Designing a nanobody against a DUF2267 domain-containing protein

A leucine on a helix, just past a glycine-rich loop, lies at the centre of this binding site. The target is a DUF2267 domain-containing protein from Alphaproteobacteria, and the binder is a 117-residue nanobody. All structures and binding effects described here come from computer prediction, not from laboratory measurement.

Target sequence: MRQDSRMQELIDRIVTASGLSPEKAEKGLGIMLNLIQTQGNQNKVQELFDKLPGAAELARAQGGDGAGKGGGGLLGMLAGGMMGGPLAAISKLSAAGLSMDQIKALGTTTLDYAKEKAGAPLVKEVAGSIPGLSGYV

Starting binder: QVQLQESGGGLVEAGGSLRLSCLGSGLTGRISYMGWFRQAPGKEREFVASIELDTGTPNYADSVKGRFTISRDNAKNTVYLQMSSLKPEDTAVYYCAGLRYDLTLVWGQGTQVTVSS

In silico complex, binder last:
Amino acid sequence: MRQDSRMQELIDRIVTASGLSPEKAEKGLGIMLNLIQTQGNQNKVQELFDKLPGAAELARAQGGDGAGKGGGGLLGMLAGGMMGGPLAAISKLSAAGLSMDQIKALGTTTLDYAKEKAGAPLVKEVAGSIPGLSGYV
Amino acid sequence: QVQLQESGGGLVEAGGSLRLSCLGSGLTGRISYMGWFRQAPGKEREFVASIELDTGTPNYADSVKGRFTISRDNAKNTVYLQMSSLKPEDTAVYYCAGLRYDLTLVWGQGTQVTVSS
């Protein structure tokens, strides 16, 4: 098992904060990162993900990664990514078995980690434009 | 407490149209999004459409883009799903959902839509 995964530190923090299994924490993180990738200001999201190595890969894994190879991100949405914004993301997290408390812990932990790595102003710009996340920044 | 009640389901021929309604009552918390999901027999519940209540901005699953339209009537506390060009694969129980700002989901009880060929 890779112990130096670029996102492994964040996954471990999510496990600790939420009590999720590592598998659910990774899946939940990917769903949340995909929400940010699809709903945030694209220039600012790119700037944020440049400071979070591995985040784009996790986001793409939840955004229909098989379909995106041939036609870019728009076609990847055919695989059932985060097309419906926060409502779809929360529903997908709930269906994956996360309770509301676990979803909140996931969100809080992810945004705090992002602030550590990229600074609070950038994270506020990205998350503040996404309803459902703006109250957490 | 928030309660959601769907109506407007029924049997319709392929190519036909239906309009689903979702009436909200008891809105004790601020709701940021309302939308529709569906569940066909033997399948997972899947996203159909949502609308951001403050802006009216809609989102759609790719499978329904161009055929379904979501809208809101603030005076009636109602969200609608206008379904056109219906296909047999649209057959499902349709659920209304609401998302509170605290990330709590509220679900309706569902309304059956059946599209015959």

Numbering is sequential along each chain and follows no antibody scheme. The central leucine is target L87, which the starting binder meets with framework F37, CDR2 S50 and CDR3 L99. Framework F47 covers target G84 and A88 nearby. Every swap is made in the binder, and each mutant is built on and compared with the reference, the best design so far.

1. What is the impact of R30S+E52N+Y101P on predicted binding strength? Result: Predicted binding strength falls sharply. In the reference, R30 in CDR1 has no steady contact, E52 in CDR2 lies against target P131, and Y101 in CDR3 grazes target Y136. The mutant has no reliable pose, so its contacts cannot be read. Proline restricts the backbone and may distort CDR3, but any of the swaps could be responsible. The starting design stays the reference.

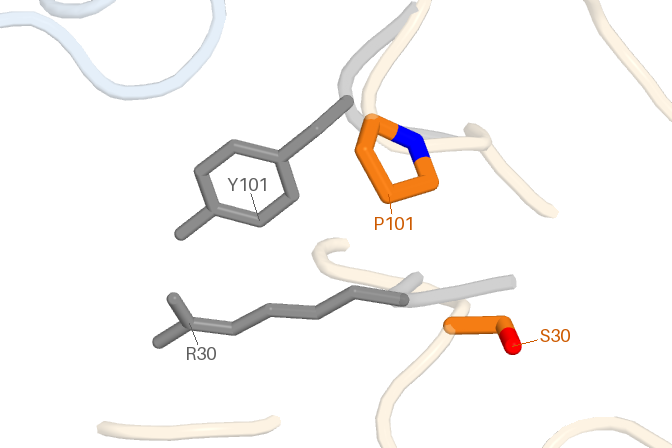
Y101P and R30S, with the mutant laid onto the earlier pose and no target residue near enough to draw; close-ups show old side chains in gray, new ones in orange and target residues in blue. Here and below, any dashes link polar atoms that lie close in one sampled model; the text goes by what most predictions agree on, which may be fewer bonds.

2. What does Y33L+L105T do to the interaction with the target? Result: It loosens the modelled interaction greatly. Y33 in CDR1 rests on target P86 and P131, and L105 in CDR3 covers target I90 and S91. Leucine lacks the flat ring that suits proline, while threonine is shorter and more polar than leucine. Either loss might explain why the binder no longer docks convincingly. Neither swap is kept.

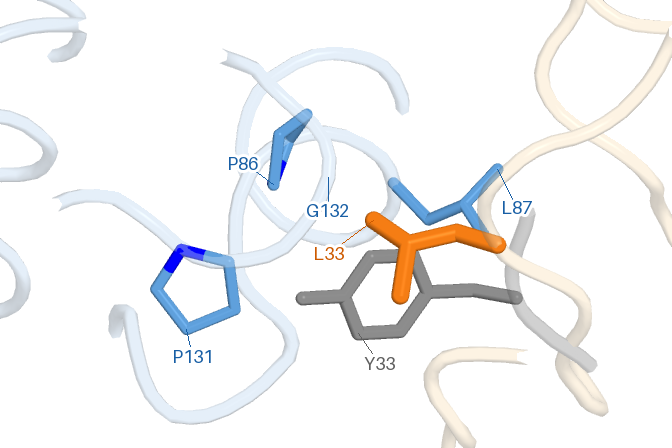
Y33L beside target P86, L87, P131 and G132.

3. Were the binder to carry G35S+L103I, how would it fare? Result: Likely far worse than the reference. G35 in CDR1 only brushes target L87, whereas L103 in CDR3 nestles against target I90, G132 and Y136. No dependable pose emerges. Serine adds a polar group near a hydrophobic residue, and isoleucine branches closer to the backbone than leucine, so either could spoil the fit. The reference stands.

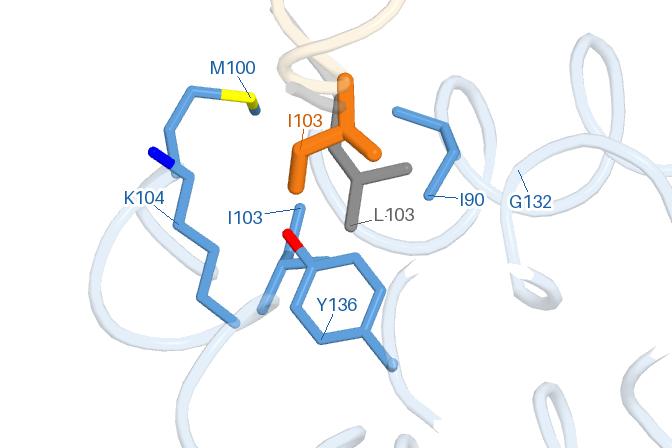
L103I, laid onto the earlier pose, with target I90, G132, Y136 and their neighbours.

4. Is the interaction likely to be reinforced by N59I+L99I+T104L? Result: No, it is likely undermined. N59 in CDR2 lies along target M83 and G84. In CDR3, L99 meets target P86, L87 and I90, and T104 skims target M100. The mutant's placement is uncertain, which suggests that added hydrophobicity cannot be counted on without a matching shape. These swaps are dropped.

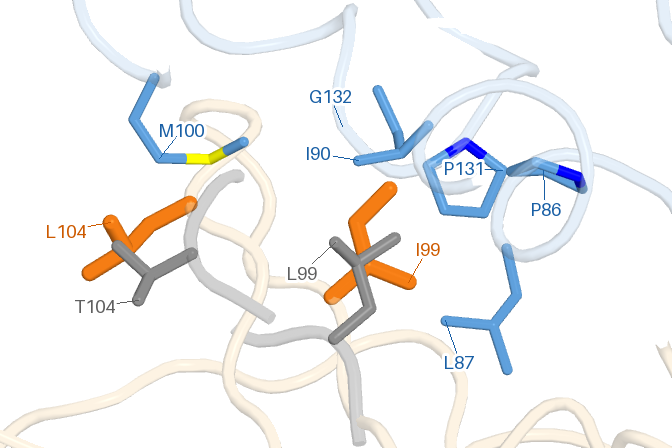
L99I and T104L near target P86, L87, I90 and M100.

5. Say we engineer in G35Y+L103F: gain, loss or no real change in modelled binding? Result: A large predicted loss. Aromatic rings replace both the CDR1 glycine next to target L87 and the CDR3 leucine among target I90, G132 and Y136. Crowding is a plausible cause, though without a trustworthy pose no clash can be identified. The reference is unchanged.

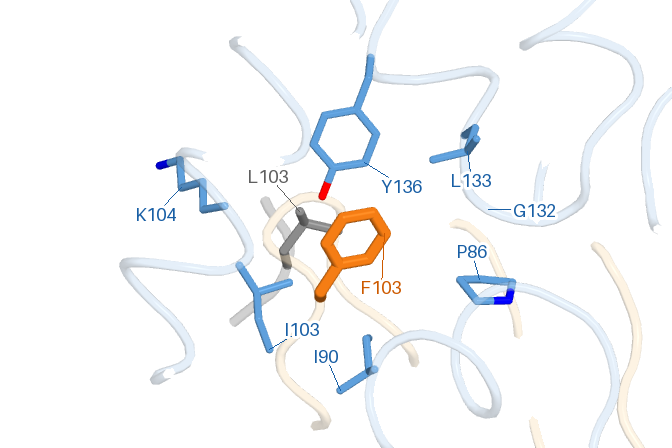
L103F with target I90, G132, L133, Y136 and nearby residues.

6. Is G35F+L105Y worth synthesizing, if we want a design predicted to bind more tightly? Result: No, it is expected to bind much worse. G35 again takes a ring near target L87, and bulky tyrosine replaces the CDR3 leucine over target I90 and S91. The complex cannot be modelled with confidence. Serine, tyrosine and phenylalanine at position 35 all appear in poor mutants, hinting at little spare room, although each comes with another swap. The pair is set aside.

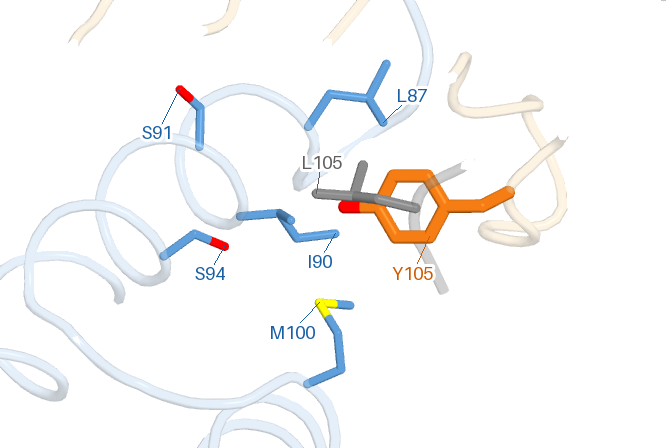
L105Y facing target L87, I90, S91 and S94.

7. How does Y33F+L99F affect computed binding strength? Result: Computed binding strength drops steeply. Y33F keeps the CDR1 ring that meets target P86 and P131 but removes its hydroxyl. L99F puts a wider, stiffer group into the CDR3 position against target P86, L87 and I90. The binder finds no settled position, and the two effects cannot be separated. Neither swap goes forward.

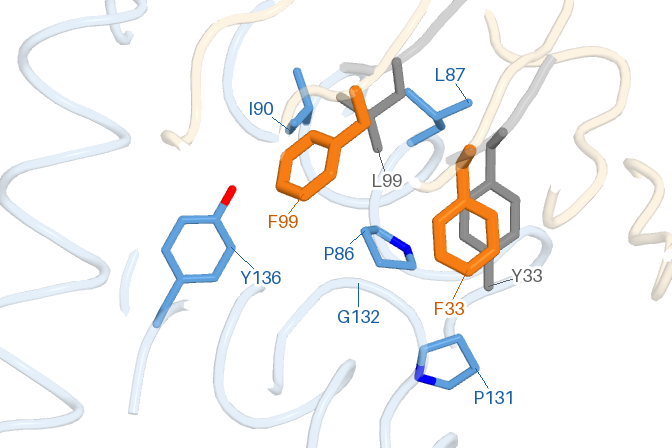
L99F and Y33F among target P86, L87, I90 and P131.

8. What happens to the interaction with S50L+E52D+L103V? Result: It is predicted to loosen greatly. S50 in CDR2 hydrogen-bonds to the backbone of target G84 and touches target L87, and a leucine side chain cannot form that bond. The other swaps shorten the residues that reach target P131 and the I90, G132 and Y136 patch. Each may contribute, as no clear pose remains. The reference holds.

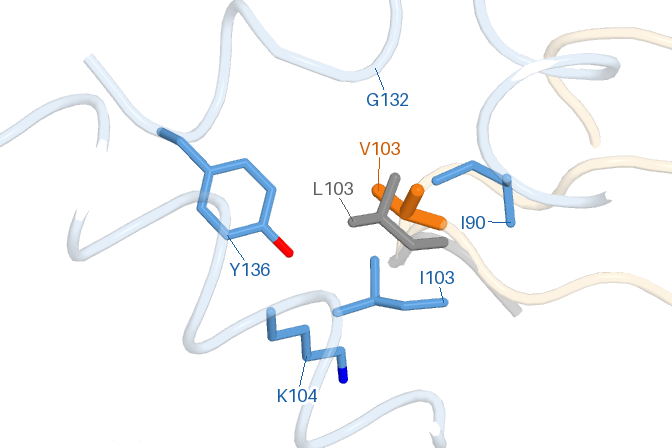
L103V, laid onto the earlier pose, near target I90, G132 and Y136.

9. How would a binder with S50G+E52T+L103A compare? Result: Likely far worse than the reference. All three side chains shrink, removing the hydroxyl that bonds to target G84, some reach toward target P131 and most of the bulk against target I90 and Y136. The docking is unreliable. Isoleucine, phenylalanine, valine and alanine at position 103 all occur in losing mutants, so leucine's particular shape may matter. Nothing is kept.

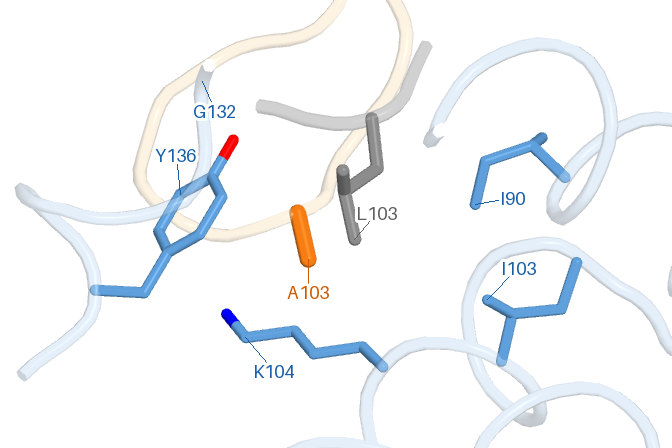
L103A opposite target I90, G132 and Y136.

10. Is E52L+L99H likely to reinforce the interaction? Result: No, it is likely to be badly undermined. Leucine removes the CDR2 charge beside target P131, while histidine brings a polar ring to the nonpolar surface of target P86, L87 and I90. That mismatch is a reasonable suspect, but the uncertain pose leaves the separate effect of E52L unknown. Both are discarded.

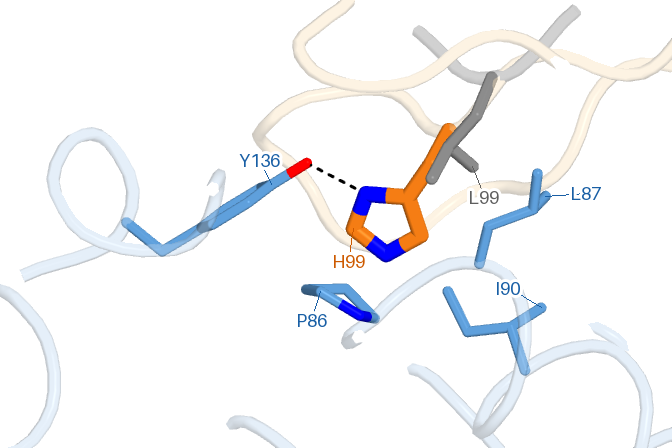
L99H against target P86, L87 and I90, with Y136 nearby.

11. Does S50L+T104Y bring a gain, a loss or no real change? Result: A large loss in predicted binding. The CDR2 hydroxyl that bonds to target G84 is again missing, and a ring replaces the CDR3 threonine that just reaches target M100. No credible pose is found. Every mutant lacking S50 fares poorly, consistent with that bond being an anchor, though none tests it alone. The reference stays.

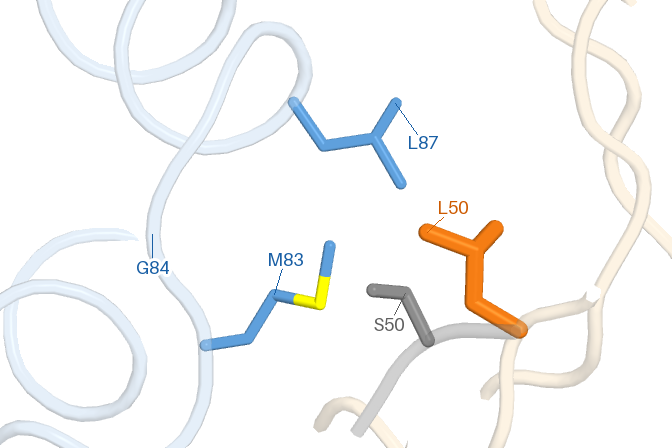
S50L next to target M83, G84 and L87.

12. If the goal is higher predicted affinity, is Y33I+L99F worth making? Result: No, it is predicted to bind far worse. Isoleucine replaces the CDR1 ring on target P86 and P131, and phenylalanine again takes the CDR3 position facing target L87 and I90. The binding mode is unresolved. L99F is shared with mutant 7 and may be too bulky, but both mutants also give up Y33. The pair is not retained.

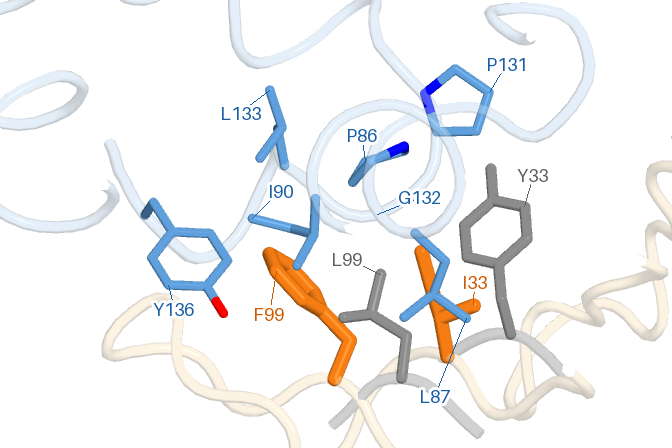
L99F and Y33I with target P86, L87, I90, P131 and G132.

13. What effect does M34F+T104I have on modelled binding strength? Result: Predicted binding strength decreases greatly. M34 in CDR1 makes only glancing contact with target L87, as T104 in CDR3 does with target M100, so the contacts do not explain why the pose becomes doubtful. Position 34 usually points into a nanobody's core, where a ring might disturb the fold. The starting design remains the reference.

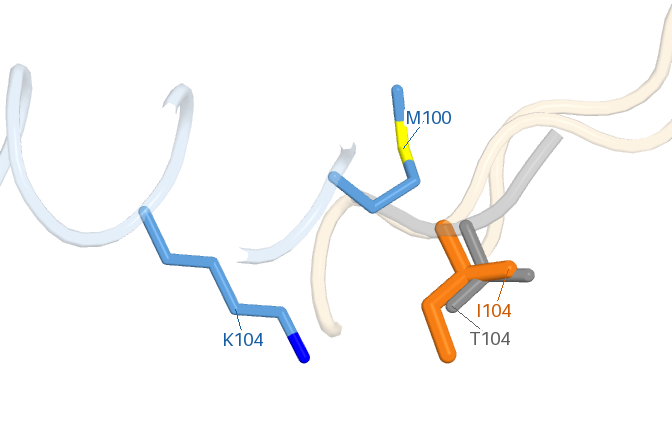
T104I near target M100 and K104.

14. What does E52F+T57S do to the interaction? Result: It tightens the modelled interaction greatly. In CDR2, E52 meets only target P131, whereas F52 covers both P131 and G132. Position 57 has no steady contact before or after. Binder Y33 gains a hydrogen bond to the target P131 backbone, N59 gains one to target Q39, and T104 settles against target M100, although L103 leaves target G132. A flat, uncharged ring plausibly suits this proline-glycine loop, but T57S may also help. This mutant becomes the reference.

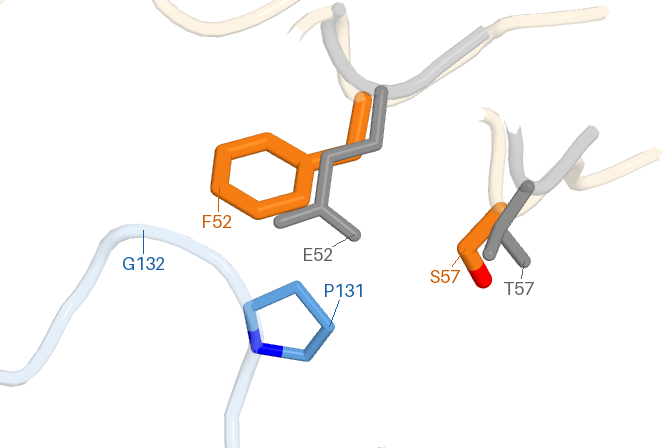
E52F and T57S, with target P131 and G132.

15. Were the binder to carry G29S+I31L+P58T, how would it fare? Result: Likely better than the reference. Positions 29 and 31 in CDR1 and 58 in CDR2 have no steady target contact in either design. Elsewhere, binder Y33 now also meets target L87, and D102 takes over from T104 against target M100. The benefit appears indirect, perhaps from altered loop shape, and cannot be assigned to one swap. All three join the reference.

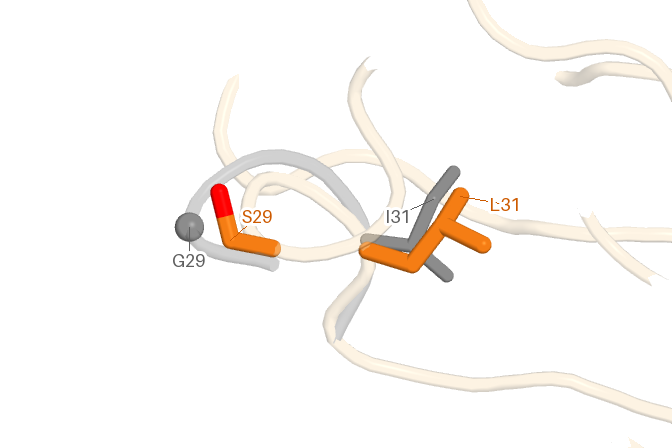
G29S and I31L, with the old binder laid onto the new pose and no target residue near enough to draw.

16. Is the interaction likely to be reinforced by S32M+T104S? Result: Yes, likely reinforced. S32 in CDR1 has no steady contact, but the longer, flexible M32 reaches target G132. In CDR3, S104 skims target M100 just as T104 does. Binder L103 firms up against target Y136, while D102 loses its contact with target M100. Fuller coverage of the target loop may explain the gain, though the swaps are not tested apart. Both enter the reference.

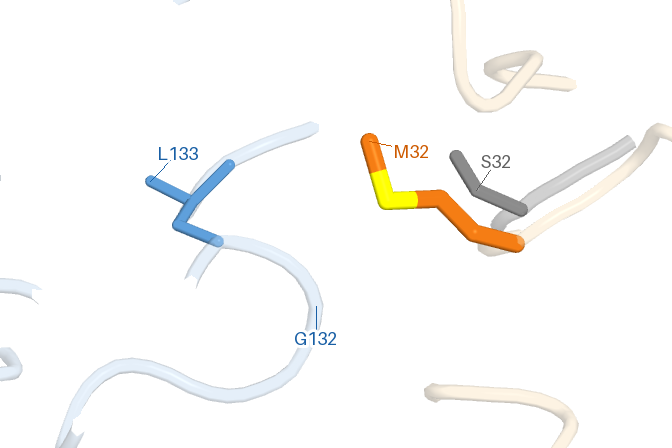
S32M beside target G132 and L133.

17. Say we introduce M34R+F52Q: gain, loss or no real change? Result: A large predicted loss. Q52 in CDR2 still meets target P131 but lacks the contact F52 makes with G132. R34 in CDR1 only brushes target L87, like M34. The bond from binder Y33 to the target P131 backbone disappears, as does one from the binder Y101 backbone to target Y136. This fits a preference for a ring at 52, although a charge at the normally buried position 34 could also be harmful. The reference is retained.

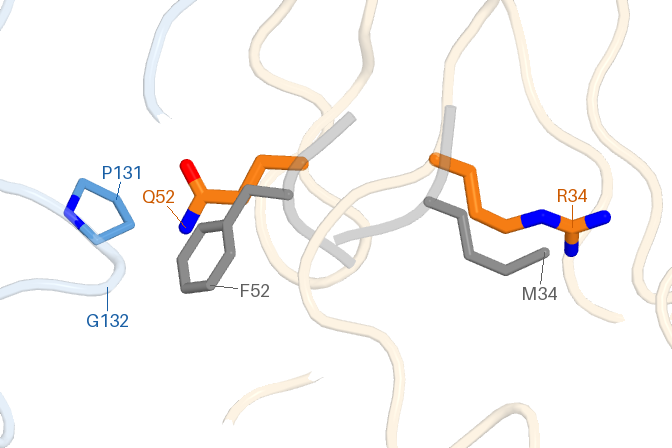
F52Q and M34R, with target P131 and G132.

The best design overall is mutant 16, which carries G29S+I31L+S32M+E52F+T57S+P58T+T104S. It is predicted to bind far better than the starting design, and its interface is modelled with confidence.

Final binder: QVQLQESGGGLVEAGGSLRLSCLGSGLTSRLMYMGWFRQAPGKEREFVASIFLDTGSTNYADSVKGRFTISRDNAKNTVYLQMSSLKPEDTAVYYCAGLRYDLSLVWGQGTQVTVSS

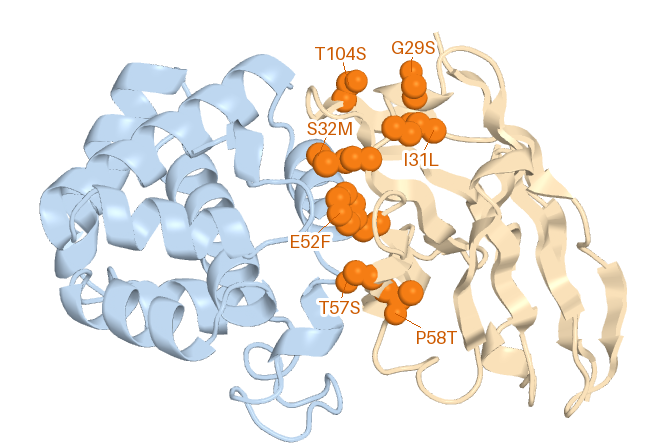
The final complex, with the target in pale blue, the binder in pale orange and the side chains that differ from the start as orange spheres.

What does this target want from a binder? The predictions favor nonpolar cover for the helix bearing target P86, L87, A88, I90 and S91, supplied by binder F37 and F47 and by leucines at 99, 103 and 105. L103 also reaches target Y136. At the target's P131 and G132 loop, they favor tyrosine at binder position 33, phenylalanine at 52 and methionine at 32. Hydrogen bonds complete the fit: binder S50 to the target G84 backbone, Y33 to the target P131 backbone, N59 to target Q39, and the Y101 backbone to target Y136.

Because every mutant combines swaps, the cautions are provisional. The predictions favor keeping M34 and G35, and a small polar residue at 104. They weigh against resizing or reshaping the CDR3 leucines, removing the hydroxyl at 33 or 50, and placing a polar or charged side chain at 52.